A phenylalanine on a strand of the target, a TIGR01621 family pseudouridine synthase from Pseudomonadota, sits at the centre of the site this 63-residue minibinder covers. All the structures and binding changes here are computational predictions, not observations.

Target sequence: MSCYTLLATCDDFVVIDKQPGISVHKDDQLTGLTMRLSEDLGESVFLVHRLDKVTSGVMIFARHSLAAAKLSALFRERQVNKYYLALSDKKPSKKQGSVKGDMVRSRRATWRLATTVNNPAVTRFFSQAVDPGKRLFLLKPETGKTHQIRVAMKSISAPIVGDALYASSLADRTYLHAWQLHFRYDGQDHHYRSDPAEGEFFLTQSVANQLAVWGDPQQLPWPKS

Starting binder: MARLFKFRLRGNLVLEIRDGDRILNEIIIPGSASRRRQRQVIRFARRLARRRHKRRGLRIIDV

Predicted starting complex, target first:
């Protein structure tokens, strides 16, 4: 079973859609995504950002050191717009807005939001009811902290469907997907999109219709933090 | 504090910049790559890691 689908390639980088449940780096008994990609391409591959193991969607990898330095700087300086999709089956405390707070370690390898804002995670979002008992969230994290979106969703009483760490609901996957990645590189705008390809609750007509409504998320009136 | 780890896996050279348990960067260099190419990428990884290690000397941690 493939770990990813190749979306685009150029001299400097490759763009892929990561399958859910695939670790980016080696874990216990399994080769990670970066090594699998390097072996498939027969060349050096440079990880410049990551997704949680459970998260599917758009990732970018550099093909050489100069590209890796440039892309890493874009992520570090918050010059990459990242757009995620998530599903919840609980009523959120708010249907759109911003979630902001310091991330602190909790039990069982989980994280939680503190009330302090010394170095806060910041996530903005919209949402829409899509199917009976399901609400689709479009999220724009402005920071890249571990489990950031999963914690943000729990903090608004809308934990992600199938999230074994932050929710009690069972499902065929964790319903979190890196939908689009937008950035400027060497003077050119790059927009990469991959719609969800796995998960029965992502693959409905109502979800597809809502993705068409949101279209280019860069053009949406994002709530202020 | 970020640290640089170097090891071999499945014949590939692996370089990882970690902050605790979190991998910030990972570089895979095929085993077929020349020694010169491997050294160039190791130097790059050290420079990248130093930006996160701040002002202290950085050691490569072989695994």
């Amino acid at each position: 079973m493939s770990c990813y689908t190749l979306l685009a390639t150029c001299d400097d980088f490759v763009v892929i859609d990561k399958q859910p449940g695939i670790s980016v780096h080696k874990d216990d008994q399994l080769t990670g995504l970066t090594m699998r990609l390097s072996e498939d391409l027969g060349e050096s591959v440079f990880l410049v950002h990551r997704l949680d193991k459970v998260t599917s969607g758009v990732m970018i990898f550099a093909r050489h050191s100069l590209a890796a330095a440039k892309l890493s700087a874009l992520f570090r300086e918050r010059q990459v717009n990242k757009y995620y999709l998530a599903l919840s089956d609980k009523k959120p405390s708010k249907k759109q807005g911003s979630v902001k707070g310091d991330m602190v370690r909790s039990r069982r390898a989980t994280w939680r939001l503190a009330t302090t804002v010394n170095n806060p995670a910041v996530t903005r979002f919209f949402s829409q009811a899509v199917d009976p008992g399901k609400r689709l969230f479009l999220l724009k994290p402005e920071t890249g902290k571990t489990h950031q979106i999963r914690v943000a969703m729990k903090s608004i009483s809308a934990p992600i469907v199938g999230d074994a760490l932050y929710a009690s609901s069972l499902a065929d996957r964790t319903y979190l997907h890196a939908w689009q990645l937008h950035f400027r590189y060497d003077g050119q705008d790059h927009h990469y999109r991959s719609d969800p390809a796995e998960g029965e609750f992502f693959l409905t007509q109502s979800v597809a219709n809502q993705l068409a409504v949101w279209g280019d998320p860069q053009q949406l009136p994002w709530p202020k933090s | 504090m970020a640290r640089l780890f170097k090891f071999r896996l499945r014949g590939n050279l692996v370089l990882e910049i970690r902050d605790g348990d979190r991998i910030l960067n990972e570089i895979i260099i095929p085993g077929s790559a020349s020694r010169r190419r491997q050294r160039q990428v190791i130097r790059f990884a050290r420079r990248l890691a130093r930006r996160r290690h701040k002002r202290r000397g950085l050691r490569i941690i072989d695994v």

That phenylalanine is the target's F46, and the binder's I27, V41 and F44 gather around it. The binder's third strand pairs with the target's backbone at V45 and L47, while its neighbouring strands and a loop meet the target helix carrying T31, T34, M35 and E39. Every substitution below is in the binder.

## Trial 1: I28V and I29T

The I28V, I29T variant is predicted to bind about as well as the starting design. Both positions lie in the third strand. V28 keeps the isoleucine's contacts with the target's T34, M35 and S38 and its backbone pairing with V45, and adds a backbone hydrogen bond to S38. T29 hydrogen bonds to the target's S44, which I29 only grazes, and the binder's P30 shifts from S44 to G42. The new bonds bring no clear net gain, so the starting design stays.

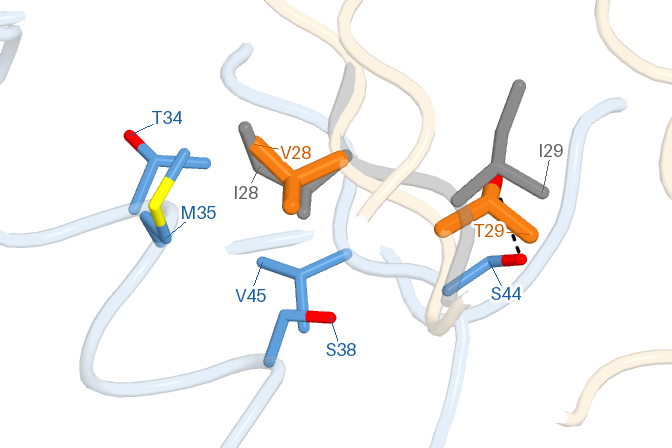
I28V and I29T beside the target's T34, M35, S38, S44 and V45, with old side chains in gray, new ones in orange and target residues in blue. In every panel, a dashed line is a polar contact in that particular model; the text goes by what most predictions agree on, which may be fewer bonds.

## Trial 2: I27S and I28V

Together, I27S and I28V greatly decrease the binder's predicted affinity. I27 originally rests against the target's F46, and the variant cannot be placed reliably, so its new contacts are unknown. Since V28 is tolerated in trial 1, serine is the likelier cause: it is small and polar, a poor cover for an aromatic ring.

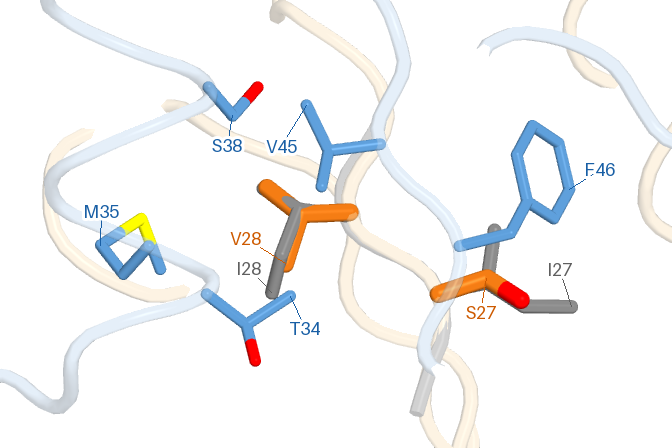
I27S and I28V with the target's T34, M35, S38, V45 and F46.

## Trial 3: I27S and R52F

Given I27S and R52F, predicted binding drops. R52, in the binder's helix, has no stable target contact to lose, whereas I27 has F46. The binding position is again uncertain. A second loss with S27 strengthens the suspicion that this position needs a nonpolar side chain, but says little about F52 alone.

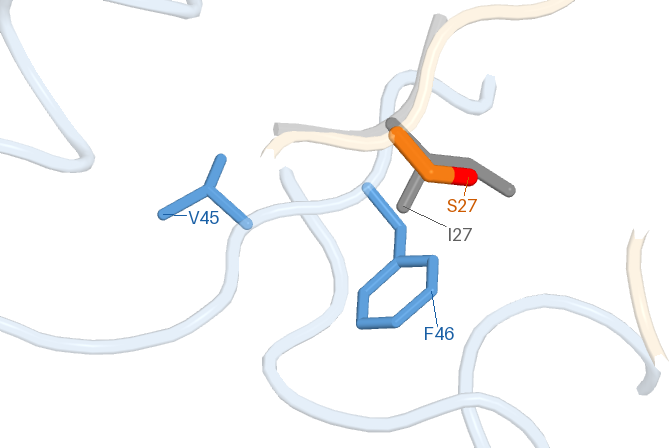
I27S next to the target's V45 and F46.

## Trial 4: E26M and I27S

The predicted call on E26M with I27S is much weaker binding. In the starting design, E26 lies against the target's H25 and L47, hydrogen bonds to T34 and pairs with the L47 backbone. No dependable structure shows what methionine does instead. All three S27 variants lose ground, so the loss cannot be pinned on M26.

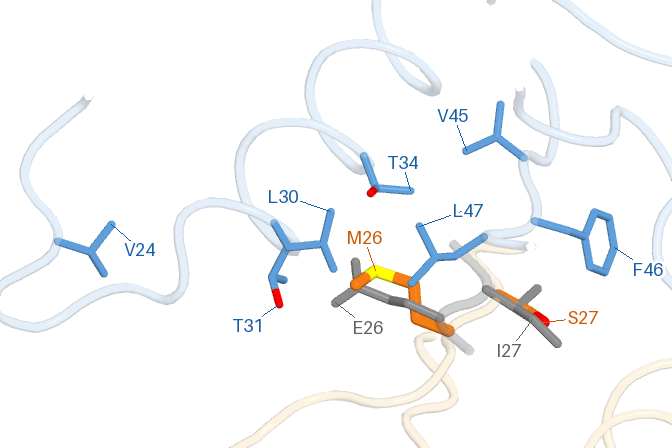
E26M and I27S among target residues including L30, T31, T34, F46 and L47.

## Trial 5: R10K and I23H

The R10K, I23H variant is modelled as a severely compromised binder. R10, in a loop, lies along the target's T31 and M35 and forms a salt bridge with E39, while I23 in the third strand touches the target's H25. Lysine keeps the charge but lacks arginine's flat, multiply hydrogen-bonding tip, and histidine is more polar than isoleucine. Either could matter, and the variant's placement is too uncertain to tell.

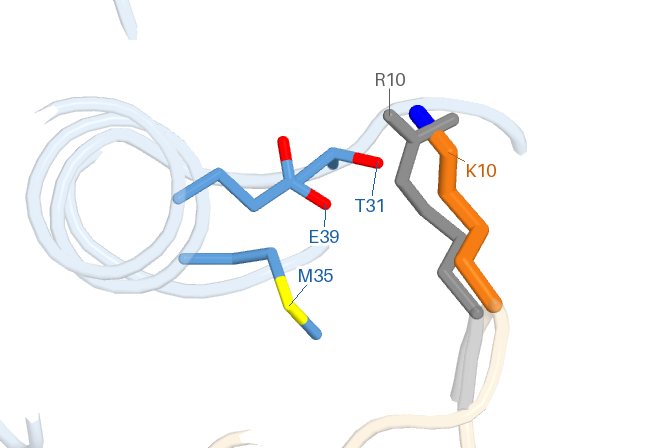
R10K near the target's T31, M35 and E39.

## Trial 6: L9E and I28V

Combining L9E with I28V sharply decreases predicted affinity. L9, in the first strand, contacts the target's K26 and M35, and I28 also meets M35. No reliable complex emerges. With valine tolerated earlier, I suspect the glutamate, which would put a charge against a greasy methionine and near the target's acidic E39.

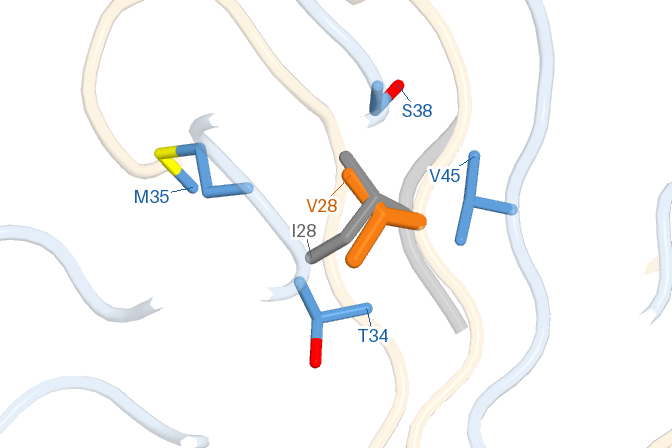
I28V by the target's T34, M35, S38 and V45, with the variant laid onto the earlier design's pose.

## Trial 7: I27V and F44W

With I27V and F44W, modelled binding falls. V27 still touches the target's F46. In the binder's helix, W44 keeps the phenylalanine's contacts with the target's F46, S65 and A68 but loses A69. The larger ring may fit this surface less neatly, or the shorter valine may cover F46 less fully. Staying nonpolar is evidently not enough.

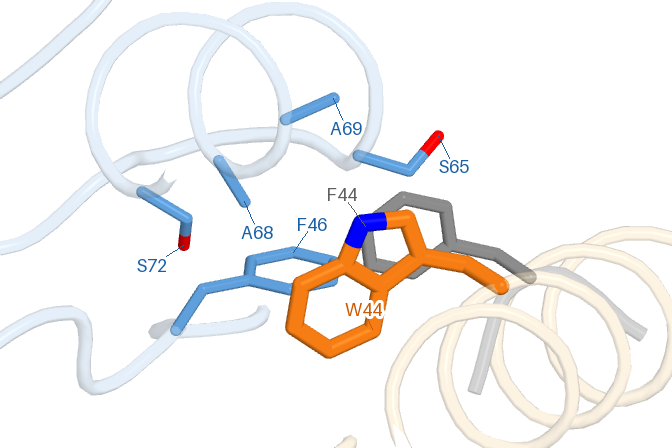
F44W against the target's F46, S65, A68, A69 and S72.

## Trial 8: N12D and V14M

For N12D with V14M, the prediction is strongly reduced binding. Both sit in the second strand, where N12 hydrogen bonds to the target's E39 and V14 just brushes M35. Aspartate would replace a hydrogen-bond donor with a charge that repels E39, and methionine might crowd the helix. Without a trustworthy structure, both ideas remain inferences.

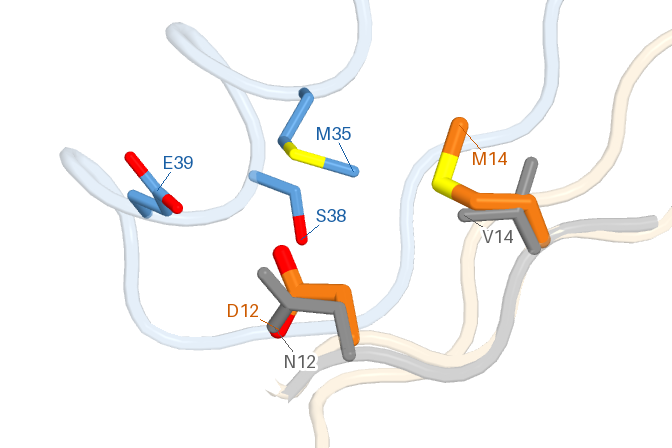
N12D and V14M near the target's M35, S38 and E39, with the variant overlaid on the earlier design's pose.

## Trial 9: R10H and R37L

The R10H, R37L variant comes out as a much poorer binder in the prediction, with no well-defined placement. R37 in the binder's helix makes no lasting target contact. Histidine at 10 is shorter than arginine and mostly neutral, so it probably gives up the salt bridge to the target's E39. Both replacements of R10 accompany large losses, though neither is tested alone.

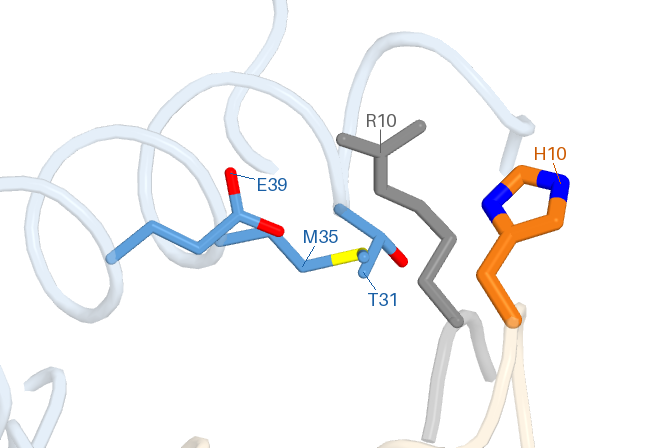
R10H facing the target's T31, M35 and E39.

## Trial 10: I28V and V41A

Pairing I28V with V41A decreases predicted affinity. V41 reaches from the binder's helix to the target's F46, and alanine has two fewer methyl groups to offer. The new contacts are unresolved, but given the tolerance for V28 in trial 1, thinner packing around F46 is the more plausible explanation.

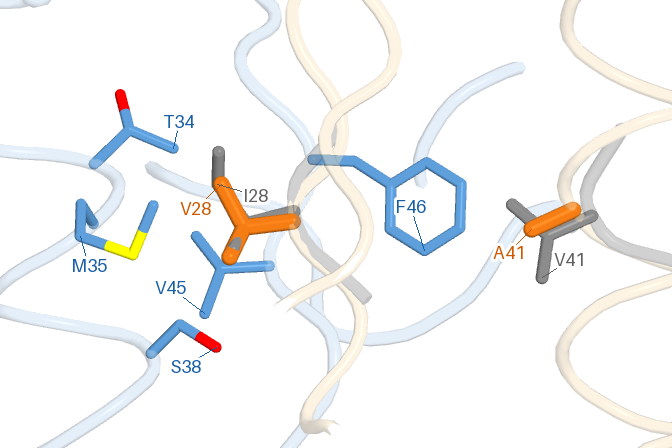
I28V and V41A with the target's T34, M35, S38, V45 and F46.

## Trial 11: I29Q and F44N

Given I29Q and F44N, computed binding drops steeply, and the variant finds no convincing position. I29 has only a glancing contact with the target's S44, while F44 spans the target's F46, S65, A68 and A69. A small polar amide in place of that ring probably leaves the patch poorly covered. The starting design is still the best design so far.

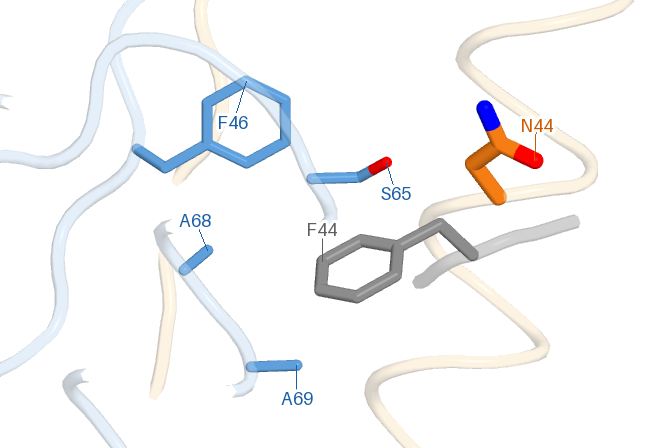
F44N beside the target's F46, S65, A68 and A69.

## Trial 12: E16Q and E26M

The predicted call on E16Q with E26M is enhanced binding. In the second strand, E16 hardly reaches the target's H25, whereas Q16 hydrogen bonds to T31. M26 gives up the glutamate's H25 contact and T34 hydrogen bond, but nestles among the target's L30, T31, T34 and L47 and keeps the backbone pairing. Those leucines and threonine methyl groups plausibly suit methionine better than a carboxylate.

Elsewhere, the binder's N12, R22 and I28 gain contacts with the target's M35, R50 and V45 respectively, while its R10 loses M35 and its I23 loses H25. Neither substitution can take sole credit, and both carry forward in the new best design so far.

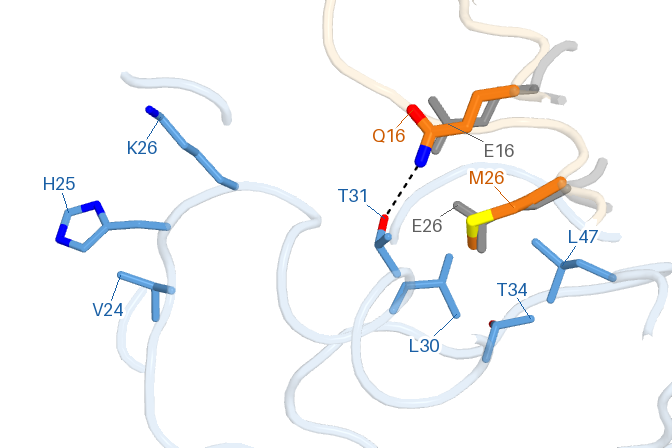
E16Q and E26M among target residues including H25, L30, T31, T34 and L47.

## Trial 13: N25Q and I28T

The N25Q, I28T variant is predicted to be far weaker than the best design so far. In that design, third-strand N25 lightly touches the target's L47, and I28 contacts T34, M35, S38 and V45. Threonine resembles valine in shape but would bring a hydroxyl into this largely nonpolar spot, and the longer glutamine may fit poorly too. The variant's uncertain placement leaves the cause open.

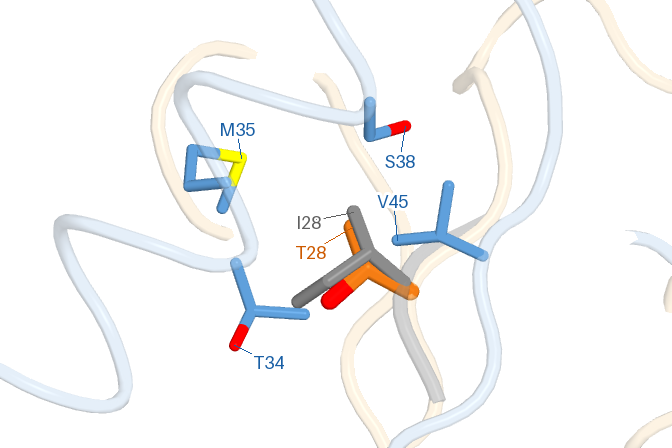
I28T by the target's T34, M35, S38 and V45, with the variant superimposed on the earlier design's pose.

## Trial 14: R52F and H53Y

Together, R52F and H53Y greatly increase predicted affinity. Neither original helix residue holds a steady contact. F52 now lies against the target's S72, A73 and R76, with a backbone hydrogen bond to R76, while Y53 only skims R76. The binder's N25 also gains a hydrogen bond to S72.

An aromatic ring can cover small side chains and the stem of an arginine, where R52 would bring like charge. The contacts point to F52, though it is not isolated, and its loss in trial 3 comes alongside I27S. Both substitutions join the best design so far.

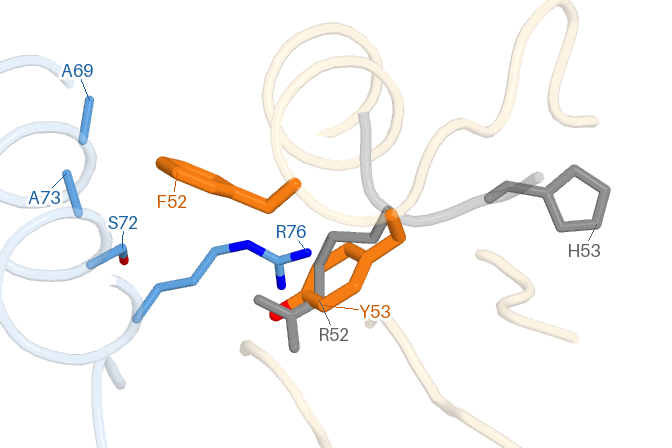
R52F and H53Y near the target's A69, S72, A73 and R76, with the old binder laid onto the new pose.

## Trial 15: Q16D and I29L

With Q16D and I29L, predicted binding falls far below the best design so far. D16 loses the glutamine's hydrogen bond to the target's T31 and finds no stable replacement, and the binder's M26 slips off L30. L29, like isoleucine, only grazes the target's S44. The shorter, charged aspartate looks the likelier cause, though leucine could also disturb the strand.

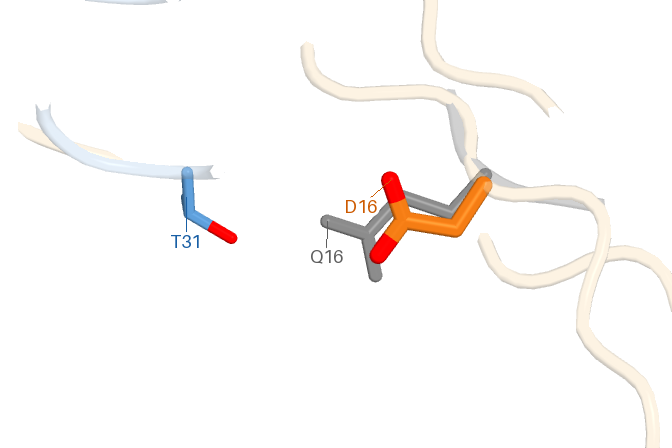
Q16D next to the target's T31.

## Trial 16: N25M and I28Y

For N25M with I28Y, the prediction is greatly reduced binding, without a credible placement. N25 hydrogen bonds to the target's S72 and L47 backbone, which methionine's side chain cannot reproduce. Tyrosine may also be too bulky for the space I28 fills against the target's T34, M35 and S38.

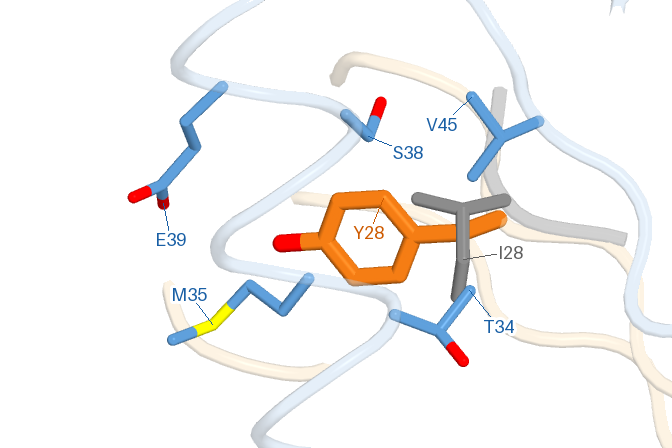
I28Y among the target's T34, M35, S38, E39 and V45.

## What the target wants

The overall best is the trial 14 design, carrying E16Q, E26M, R52F and H53Y. It has a confidently modelled interface and is predicted to bind far better than the start.

Final binder: MARLFKFRLRGNLVLQIRDGDRILNMIIIPGSASRRRQRQVIRFARRLARRFYKRRGLRIIDV

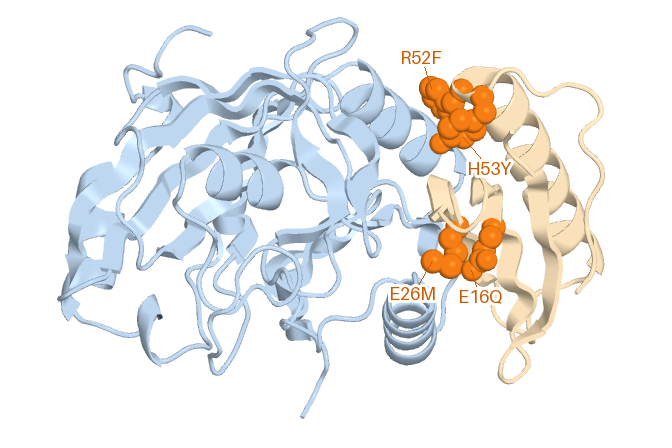
The whole final complex, with the target in pale blue, the binder in pale orange and side chains that differ from the start as orange spheres.

Since the substitutions come in pairs, preferences at single positions are inferences. The predictions favor a binder strand paired with the target's V45 and L47, with I27 and F44 covering the target's F46 and V41 left intact. They favor methionine at binder position 26, isoleucine or possibly valine at 28, and leucine at 9 against the target's M35. An aromatic at 52, accompanied here by Y53, extends the interface to the target's S72, A73 and R76.

Among polar contacts, they favor the binder's R10 and a neutral N12 near the target's E39, Q16 reaching T31, and N25 bonding to S72 and the L47 backbone. They argue against small or polar side chains around the target's F46, acids at binder positions 9, 12 and 16, and extra bulk at 28 or 44.